The starting design was a helical minibinder of 77 residues, set against N utilization substance protein B from Metamycoplasma. Nothing was tested at the bench: all structures and effects on binding were computed.

Target sequence: MEKKQIKDDFFNEDNEDFKLTEEEENKLAFIIRRYEKRTKFIFWIYQSELLEESLNASKLFDEVFLDQREYFAVKKIEKNYPIYKKLISSVLNPGWTYERVQPLLRAIMIYGIFEFSFNKKNVVINEMINITKIFVPGIYYKFLNKILDLISRILESKTYENKN

Starting design: SVEEEVDKKLEMFKKQFKTLIEKLAEKNPKVDPKEAEKIFNEKIEKLKKKFSDPKQAKILMLLVEKLFFPLAEYYSK

In silico complex, binder last:
């Protein structure tokens, strides 16, 4: 892509459509503060997806400082990463591969599945929808909702079967 | 201060983008990492000027994050 087109395409936020009232700015600032910690993990997962490299807690720690909780969280995501990818792939429509999903959506989905392990599934889905609305243009939050809802049903179904 | 925290976070994003684009350039010789870094930094400075009120700090951070992903995606292809 040419330099001028890249610059124009990626700066829609600079046009009049991105001017906000003070009230809208305050609401967004509050929401952003709430999701700040989640978006850190999503950024790190996004980098792995974009570079097509395995998420590595030790390597990430060498590149950026991680506190103890962050290190443990990244390490758990790293360990379970293949399971998360399999879950996402298992609920995609026919003809869709994991790689066809844009890297940012993949990162939000992976983090969402990780958060399923310690938060209620509807709460996680709602939080991931809100993050998607902030960062991903258009109606992709509906696609995200469908994928995470299907995965949550799979996880609940397997729990019920194993107990019986 | 708010202004100091904003400046620190903006430098963090600039460093993160530089690191990412240098890694992408290692895999794709069509990527010019210095040019990509320059574009990102220029767009950050424009946003910083437009959203210079300390009350707008979180909105500025959001817009920088929103800039980061499409630009990184473009160079990843």
């Amino acid at each position: 892509m040419e330099k001028k087109q890249i610059k124009d395409d990626f700066f829609n936020e600079d046009n009049e459509d991105f001017k906000l009232t003070e009230e809208e700015e305050n609401k967004l600032a509050f929401i952003i503060r709430r999701y700040e910690k989640r978006t850190k993990f999503i950024f790190w997962i996004y980098q792995s997806e974009l570079l097509e490299e395995s998420l590595n807690a030790s390597k990430l720690f060498d590149e950026v400082f991680l506190d103890q909780r962050e290190y443990f969280a990244v390490k758990k995501i790293e360990k379970n990463y293949p399971i998360y990818k399999k879950l996402i792939s298992s609920v995609l429509n026919p003809g869709w591969t994991y790689e066809r999903v844009q890297p940012l959506l993949r990162a939000i989905m992976i983090y969402g599945i990780f958060e399923f392990s310690f938060n209620k599934k509807n709460v996680v889905i709602n939080e991931m929808i809100n993050i998607t609305k902030i960062f991903v243009p258009g109606i992709y939050y509906k696609f995200l909702n469908k994928i995470l809802d299907l995965i949550s049903r799979i996880l609940e179904s397997k729990t019920y079967e194993n107990k019986n | 201060s708010v202004e100091e925290e904003v400046d620190k976070k903006l430098e963090m994003f600039k460093k993160q983008f530089k690191t990412l684009i240098e890694k992408l350039a290692e895999k794709n010789p069509k990527v010019d990492p210095k040019e990509a870094e320059k574009i990102f930094n220029e767009k950050i400075e424009k946003l910083k000027k437009k959203f210079s009120d300390p009350k707008q700090a979180k909105i500025l951070m959001l817009l920088v994050e929103k800039l980061f992903f499409p630009l990184a995606e473009y160079y990843s292809k």

The binder's third helix made most of the contacts, laying Ile59, Leu62 and Phe69 along a hydrophobic stretch of the target that included Leu28, Ile32, Phe43 and Phe135. Its first helix rested on the target's Phe43, Leu50 and Leu51. Each trial mutated the running best, initially this design.

## Trial 1: Q56N, E73L

The Q56N/E73L variant, modelled in complex with the target, was seemingly a much weaker binder. The binder's loop residue Gln56 had hydrogen-bonded to target Glu25, and Glu73 in helix 3 had touched target Pro103. Asparagine has less reach and leucine no polar group, but the variant had no reliable placement, and neither mutation could be blamed alone.

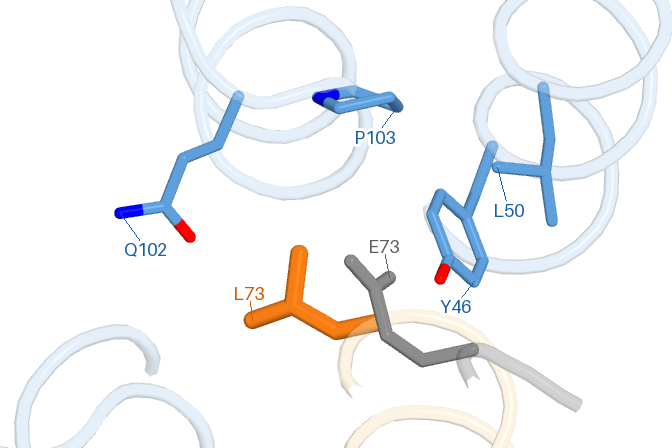
E73L near Tyr46 and Pro103, with the old side chain gray, the new one orange and target residues blue. Each close-up shows one of several predicted models, with close polar atoms joined by dashes; the text counts only contacts that most of the models share.

## Trial 2: S76F

The predicted verdict on S76F was sharply reduced binding. Ser76, at the end of the binder's helix 3, had rested on target Leu50. A rigid aromatic ring may have been hard to accommodate there, although the docking was too uncertain to show it.

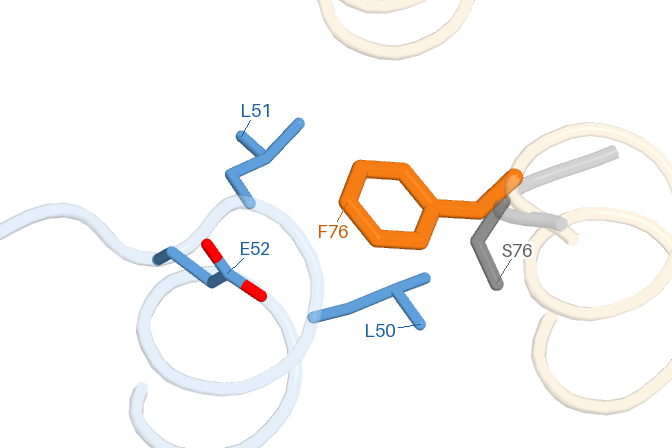
S76F beside target Leu50, Leu51 and Glu52.

## Trial 3: Y74K

For Y74K, the computed call was improved binding. Tyr74 in helix 3 had leaned on target Ile6, whereas lysine made no lasting contact. Elsewhere, the binder's Lys43 reached target Glu13, Lys50 hydrogen-bonded to the Asn15 backbone, and Gln56 packed against Glu25. The benefit may therefore have been indirect. Y74K was carried forward.

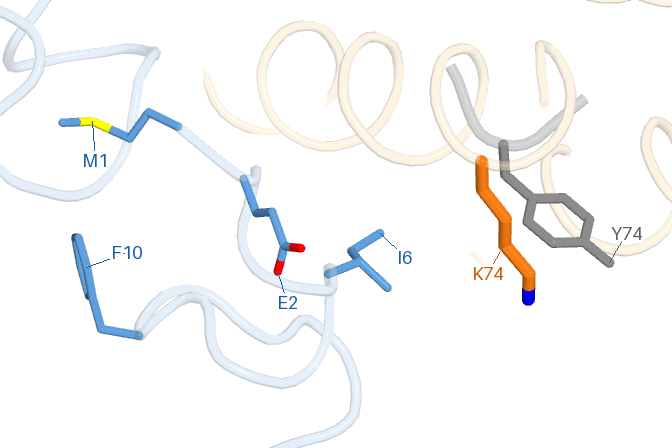
Y74K with target Ile6 and Phe10.

## Trial 4: L62M, F69I, E73D

The L62M/F69I/E73D variant was predicted to bind more strongly than the running best. All three sites lay in helix 3. Ile69 kept phenylalanine's contacts with target Phe43, Tyr46, Leu104 and Phe135, including a backbone hydrogen bond to Tyr46. Asp73 retained the hydrogen bond that glutamate had by then formed with Tyr46, and packed on that residue instead of Pro103. Met62 held target Ile32 but lost leucine's contacts with Ile134 and Phe135.

Smaller side chains may have nestled closer around Tyr46, though no mutation was tested alone. All three were kept.

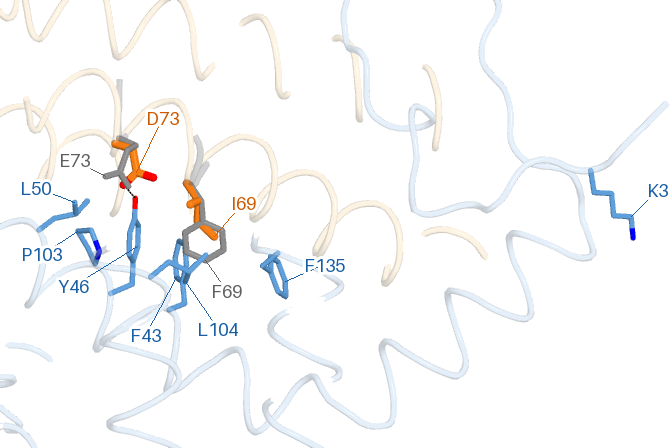
F69I and E73D with target Phe43, Tyr46, Leu104 and Phe135.

## Trial 5: K66S

Modelled with the target, the K66S variant appeared to bind far more weakly. Lys66 in helix 3 had lain against target Phe10 and Phe135 while hydrogen-bonding to the Ile134 backbone. Serine was probably too short for either job, and no dependable complex emerged.

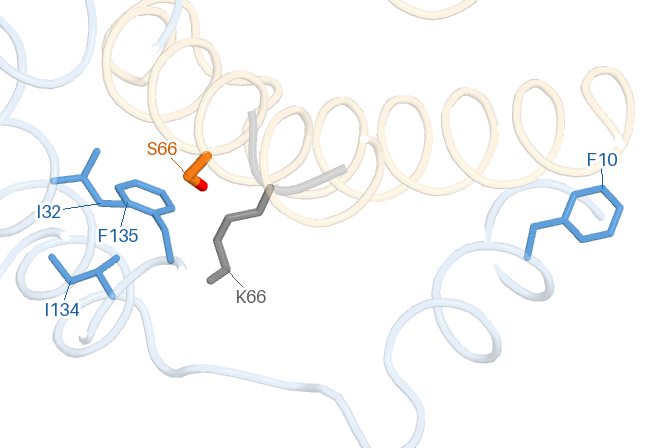
K66S near target Phe10, Ile134 and Phe135.

## Trial 6: K66M

The computed verdict on K66M was greatly reduced binding, again without a trustworthy pose. Methionine offers a long, greasy chain but no amino group. Together with serine, this suggested that the binder needed lysine's polar tip at the target's Ile134 backbone.

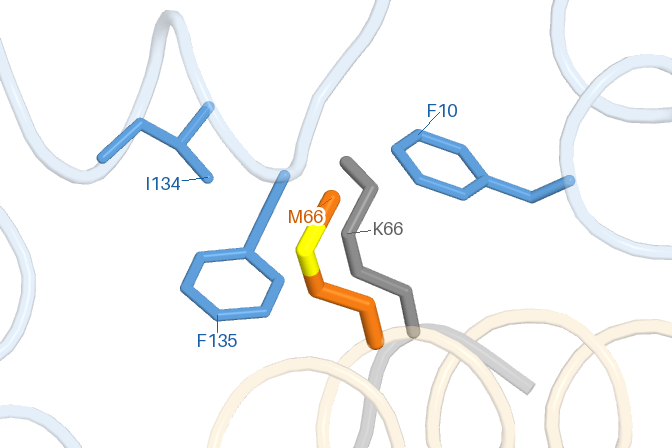
K66M near target Phe10, Ile134 and Phe135.

## Trial 7: F13H, L20H, E65H

For F13H, L20H and E65H together, the prediction was much weaker binding than the running best. The binder's Phe13 (helix 1) and Glu65 (helix 3) had flanked target Phe43, while Leu20 (helix 1) touched Leu51. Polar histidine rings plausibly suited these oily surfaces poorly, but the variant could not be placed with confidence, and individual effects remained unknown.

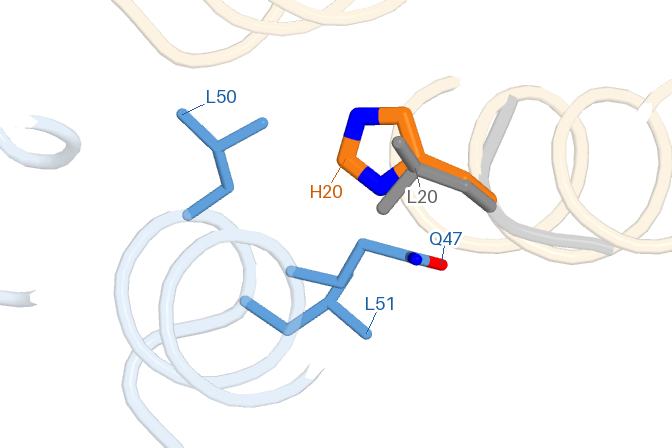
L20H near target Gln47, Leu50 and Leu51, with the variant laid onto the earlier design's pose.

## Trial 8: I59V

The I59V variant was predicted to be a weaker binder than the running best. Ile59 in helix 3 had spanned target Glu25, Leu28 and Ile32. Valine, one carbon smaller, reached only Leu28, and the binder's Ile69 also lost target Phe135. The site apparently needed the fuller side chain.

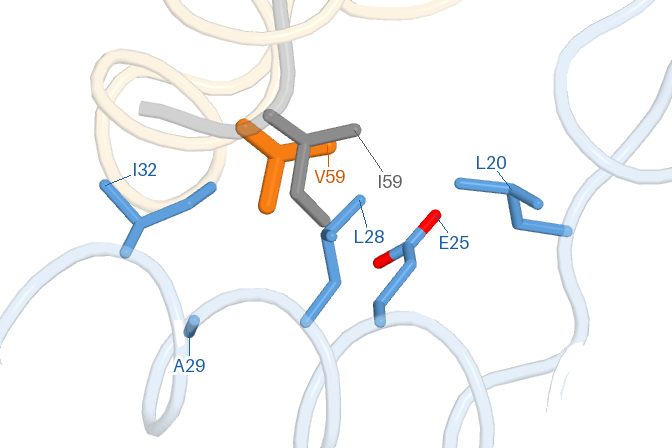
I59V with target Glu25, Leu28 and Ile32.

## Trial 9: K8R, S76P

In the modelled complex, the K8R/S76P variant seemed a far weaker binder. Lys8 in helix 1 had touched target Phe65, and Ser76 had grazed Leu50. Proline lacks a backbone hydrogen-bond donor and may have disturbed the end of helix 3, but with no settled pose, a role for arginine could not be excluded.

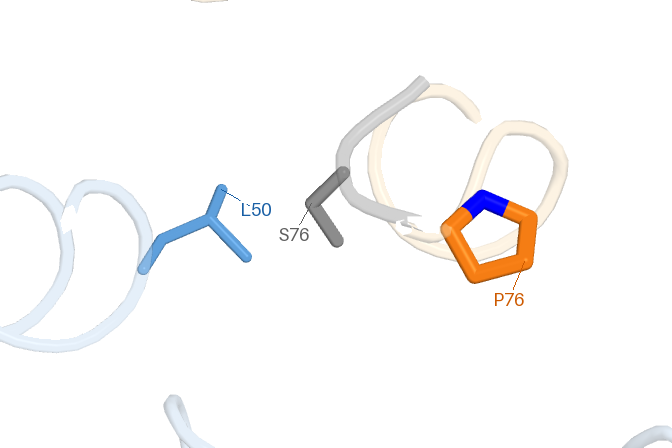
S76P beside target Leu50.

## Trial 10: L20V

The predicted verdict on L20V was improved binding. Leu20 in helix 1 had contacted target Leu51; valine kept that contact and added Gln47. The binder's Lys23 also packed against target Glu53, although contacts with Asn15 and Tyr46 were lost elsewhere. The compact side chain perhaps let helix 1 sit closer. L20V joined the running best.

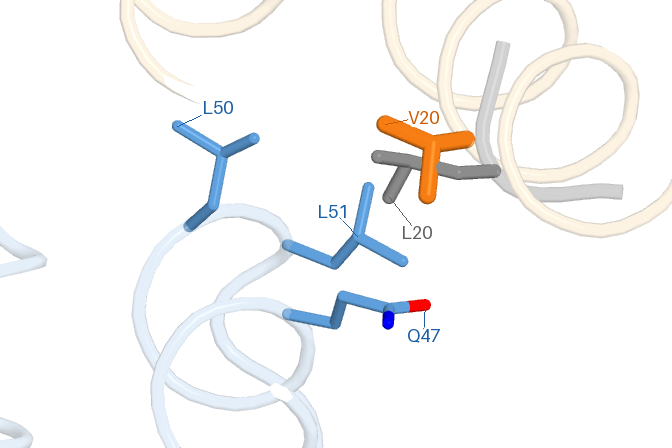
L20V with target Gln47, Leu50 and Leu51.

## Trial 11: K58Y

For K58Y, the computed call was greatly weakened binding. Lys58 in helix 3 had formed a salt bridge with target Glu36. Tyrosine still touched Glu36 and added Arg33, but had no charge to offer. The extra packing apparently could not replace the ion pair.

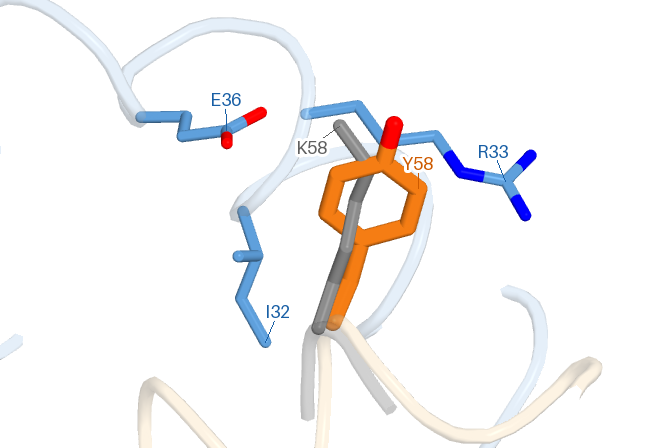
K58Y with target Arg33 and Glu36.

## Trial 12: K43G, E65M

The K43G/E65M variant was expected to bind more strongly than the running best. Lys43 in helix 2 had only brushed target Asp14, and glycine made no persistent contact. In helix 3, Met65 lay on target Phe43 as glutamate had, while the binder's Leu63 lost target Phe10. Removing a charge beside an aromatic ring may have helped, but the two mutations were never separated. Both were carried forward.

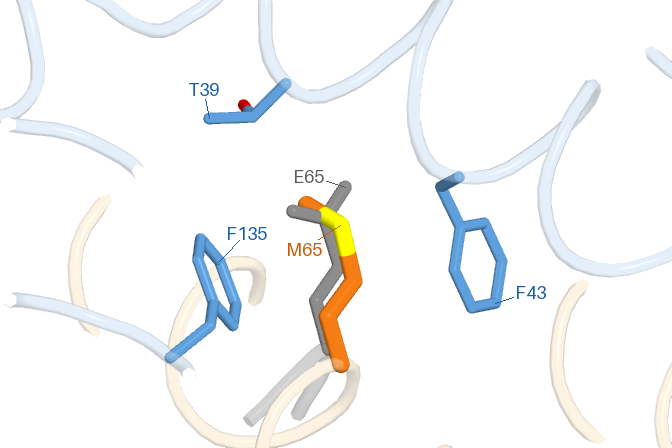
E65M with target Thr39, Phe43 and Phe135.

## Trial 13: K8S, Q16L, Q56H

The K8S/Q16L/Q56H variant, modelled against the target, looked a much weaker binder. In helix 1, Leu16 packed on target Phe43 and Gln47, which glutamine had only skimmed, but Ser8 lost Phe65 and Val20 lost Gln47. In the loop, His56 gave up the hydrogen bond to target Glu25. That bond may have mattered, since trial 1 also replaced Gln56, though neither trial isolated it.

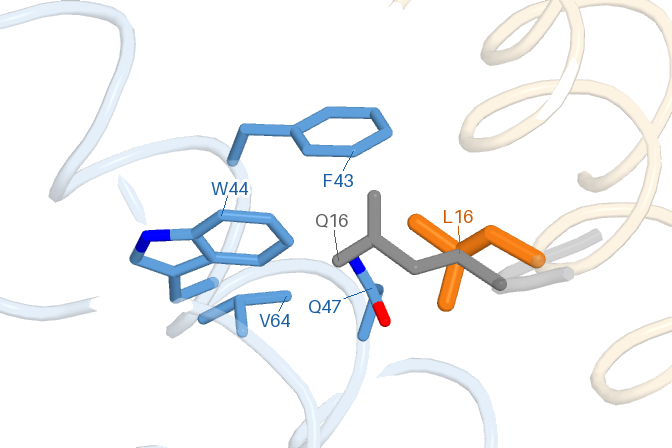
Q16L with target Phe43, Trp44, Gln47 and Val64.

## Trial 14: K8M, K50R, D73F

The computed verdict on K8M, K50R and D73F was essentially unchanged binding. The binder's Met8 lost target Phe65, and Arg50 in helix 2 lacked lysine's hydrogen bond to the Asn15 backbone. Phe73 hydrogen-bonded to target Tyr46 through its own backbone and packed on Gln102 and Pro103 instead, while Met62 gained target Thr39. Gains and losses may have cancelled, and the running best stayed.

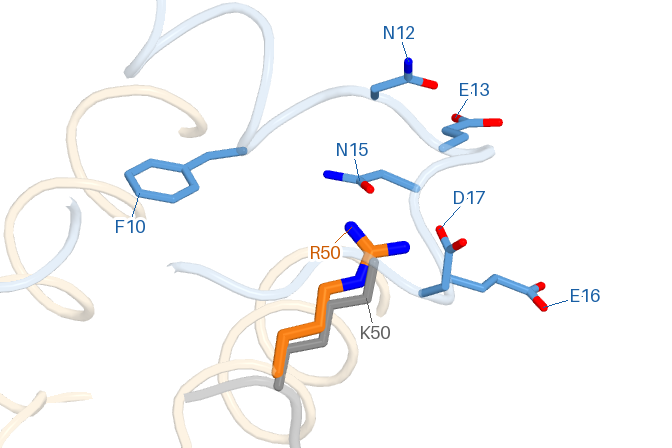
K50R near target Asn15 and Glu16.

## Trial 15: S76K

For S76K, predicted binding was about level with the running best. Lysine kept serine's contact with target Leu50, adding a hydrogen bond to its backbone and a salt bridge with Glu52. The new contacts did not explain the flat result, though exposed ion pairs often contribute little. Ser76 was retained.

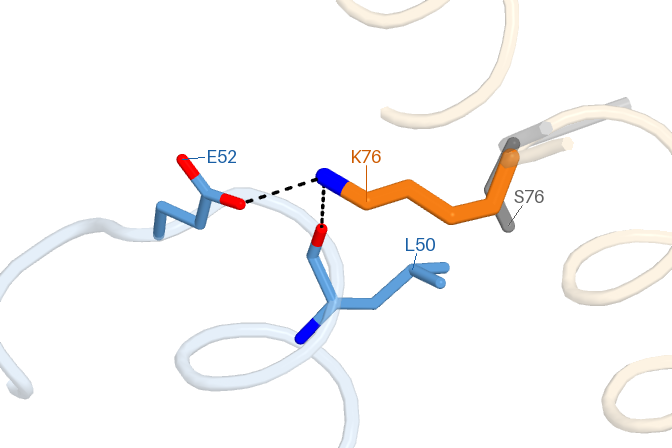
S76K with target Leu50 and Glu52.

## The resulting design

The overall best came from trial 12 and carried L20V, K43G, L62M, E65M, F69I, E73D and Y74K. It was predicted to bind far better than the start, with a confidently modelled interface in which Met62 touched target Ile32, Ile134 and Phe135.

Final design: SVEEEVDKKLEMFKKQFKTVIEKLAEKNPKVDPKEAEKIFNEGIEKLKKKFSDPKQAKILMMLVMKLFIPLADKYSK

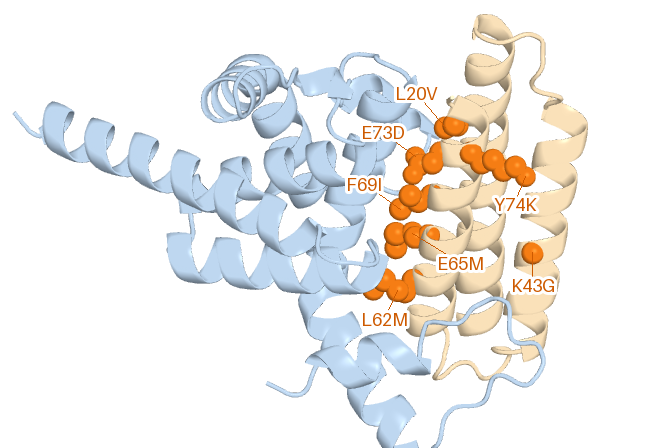
The whole final complex, with the target pale blue, the binder pale orange and side chains that differ from the start as orange spheres.

## What this target wants

The predictions favored a hydrophobic face on binder helix 3: isoleucine rather than valine at 59, against target Leu28 and Ile32, and, as parts of combined changes, methionines at 62 and 65 and isoleucine at 69, around target Phe43 and Phe135. In helix 1, they favored a compact valine at 20 against target Leu51, with Phe13 retained on Phe43.

The clearest polar preferences were binder Lys58 for target Glu36 and Lys66 for the Ile134 backbone. Support was less direct for Gln56 at target Glu25 and Asp73 at Tyr46. At binder position 74, lysine was preferred to tyrosine despite making no steady contact.

The predictions argued against removing the charge at 58 or 66, shrinking 59, placing phenylalanine at 76, or introducing several histidines against the hydrophobic surface. Added contacts alone did not guarantee better predicted binding.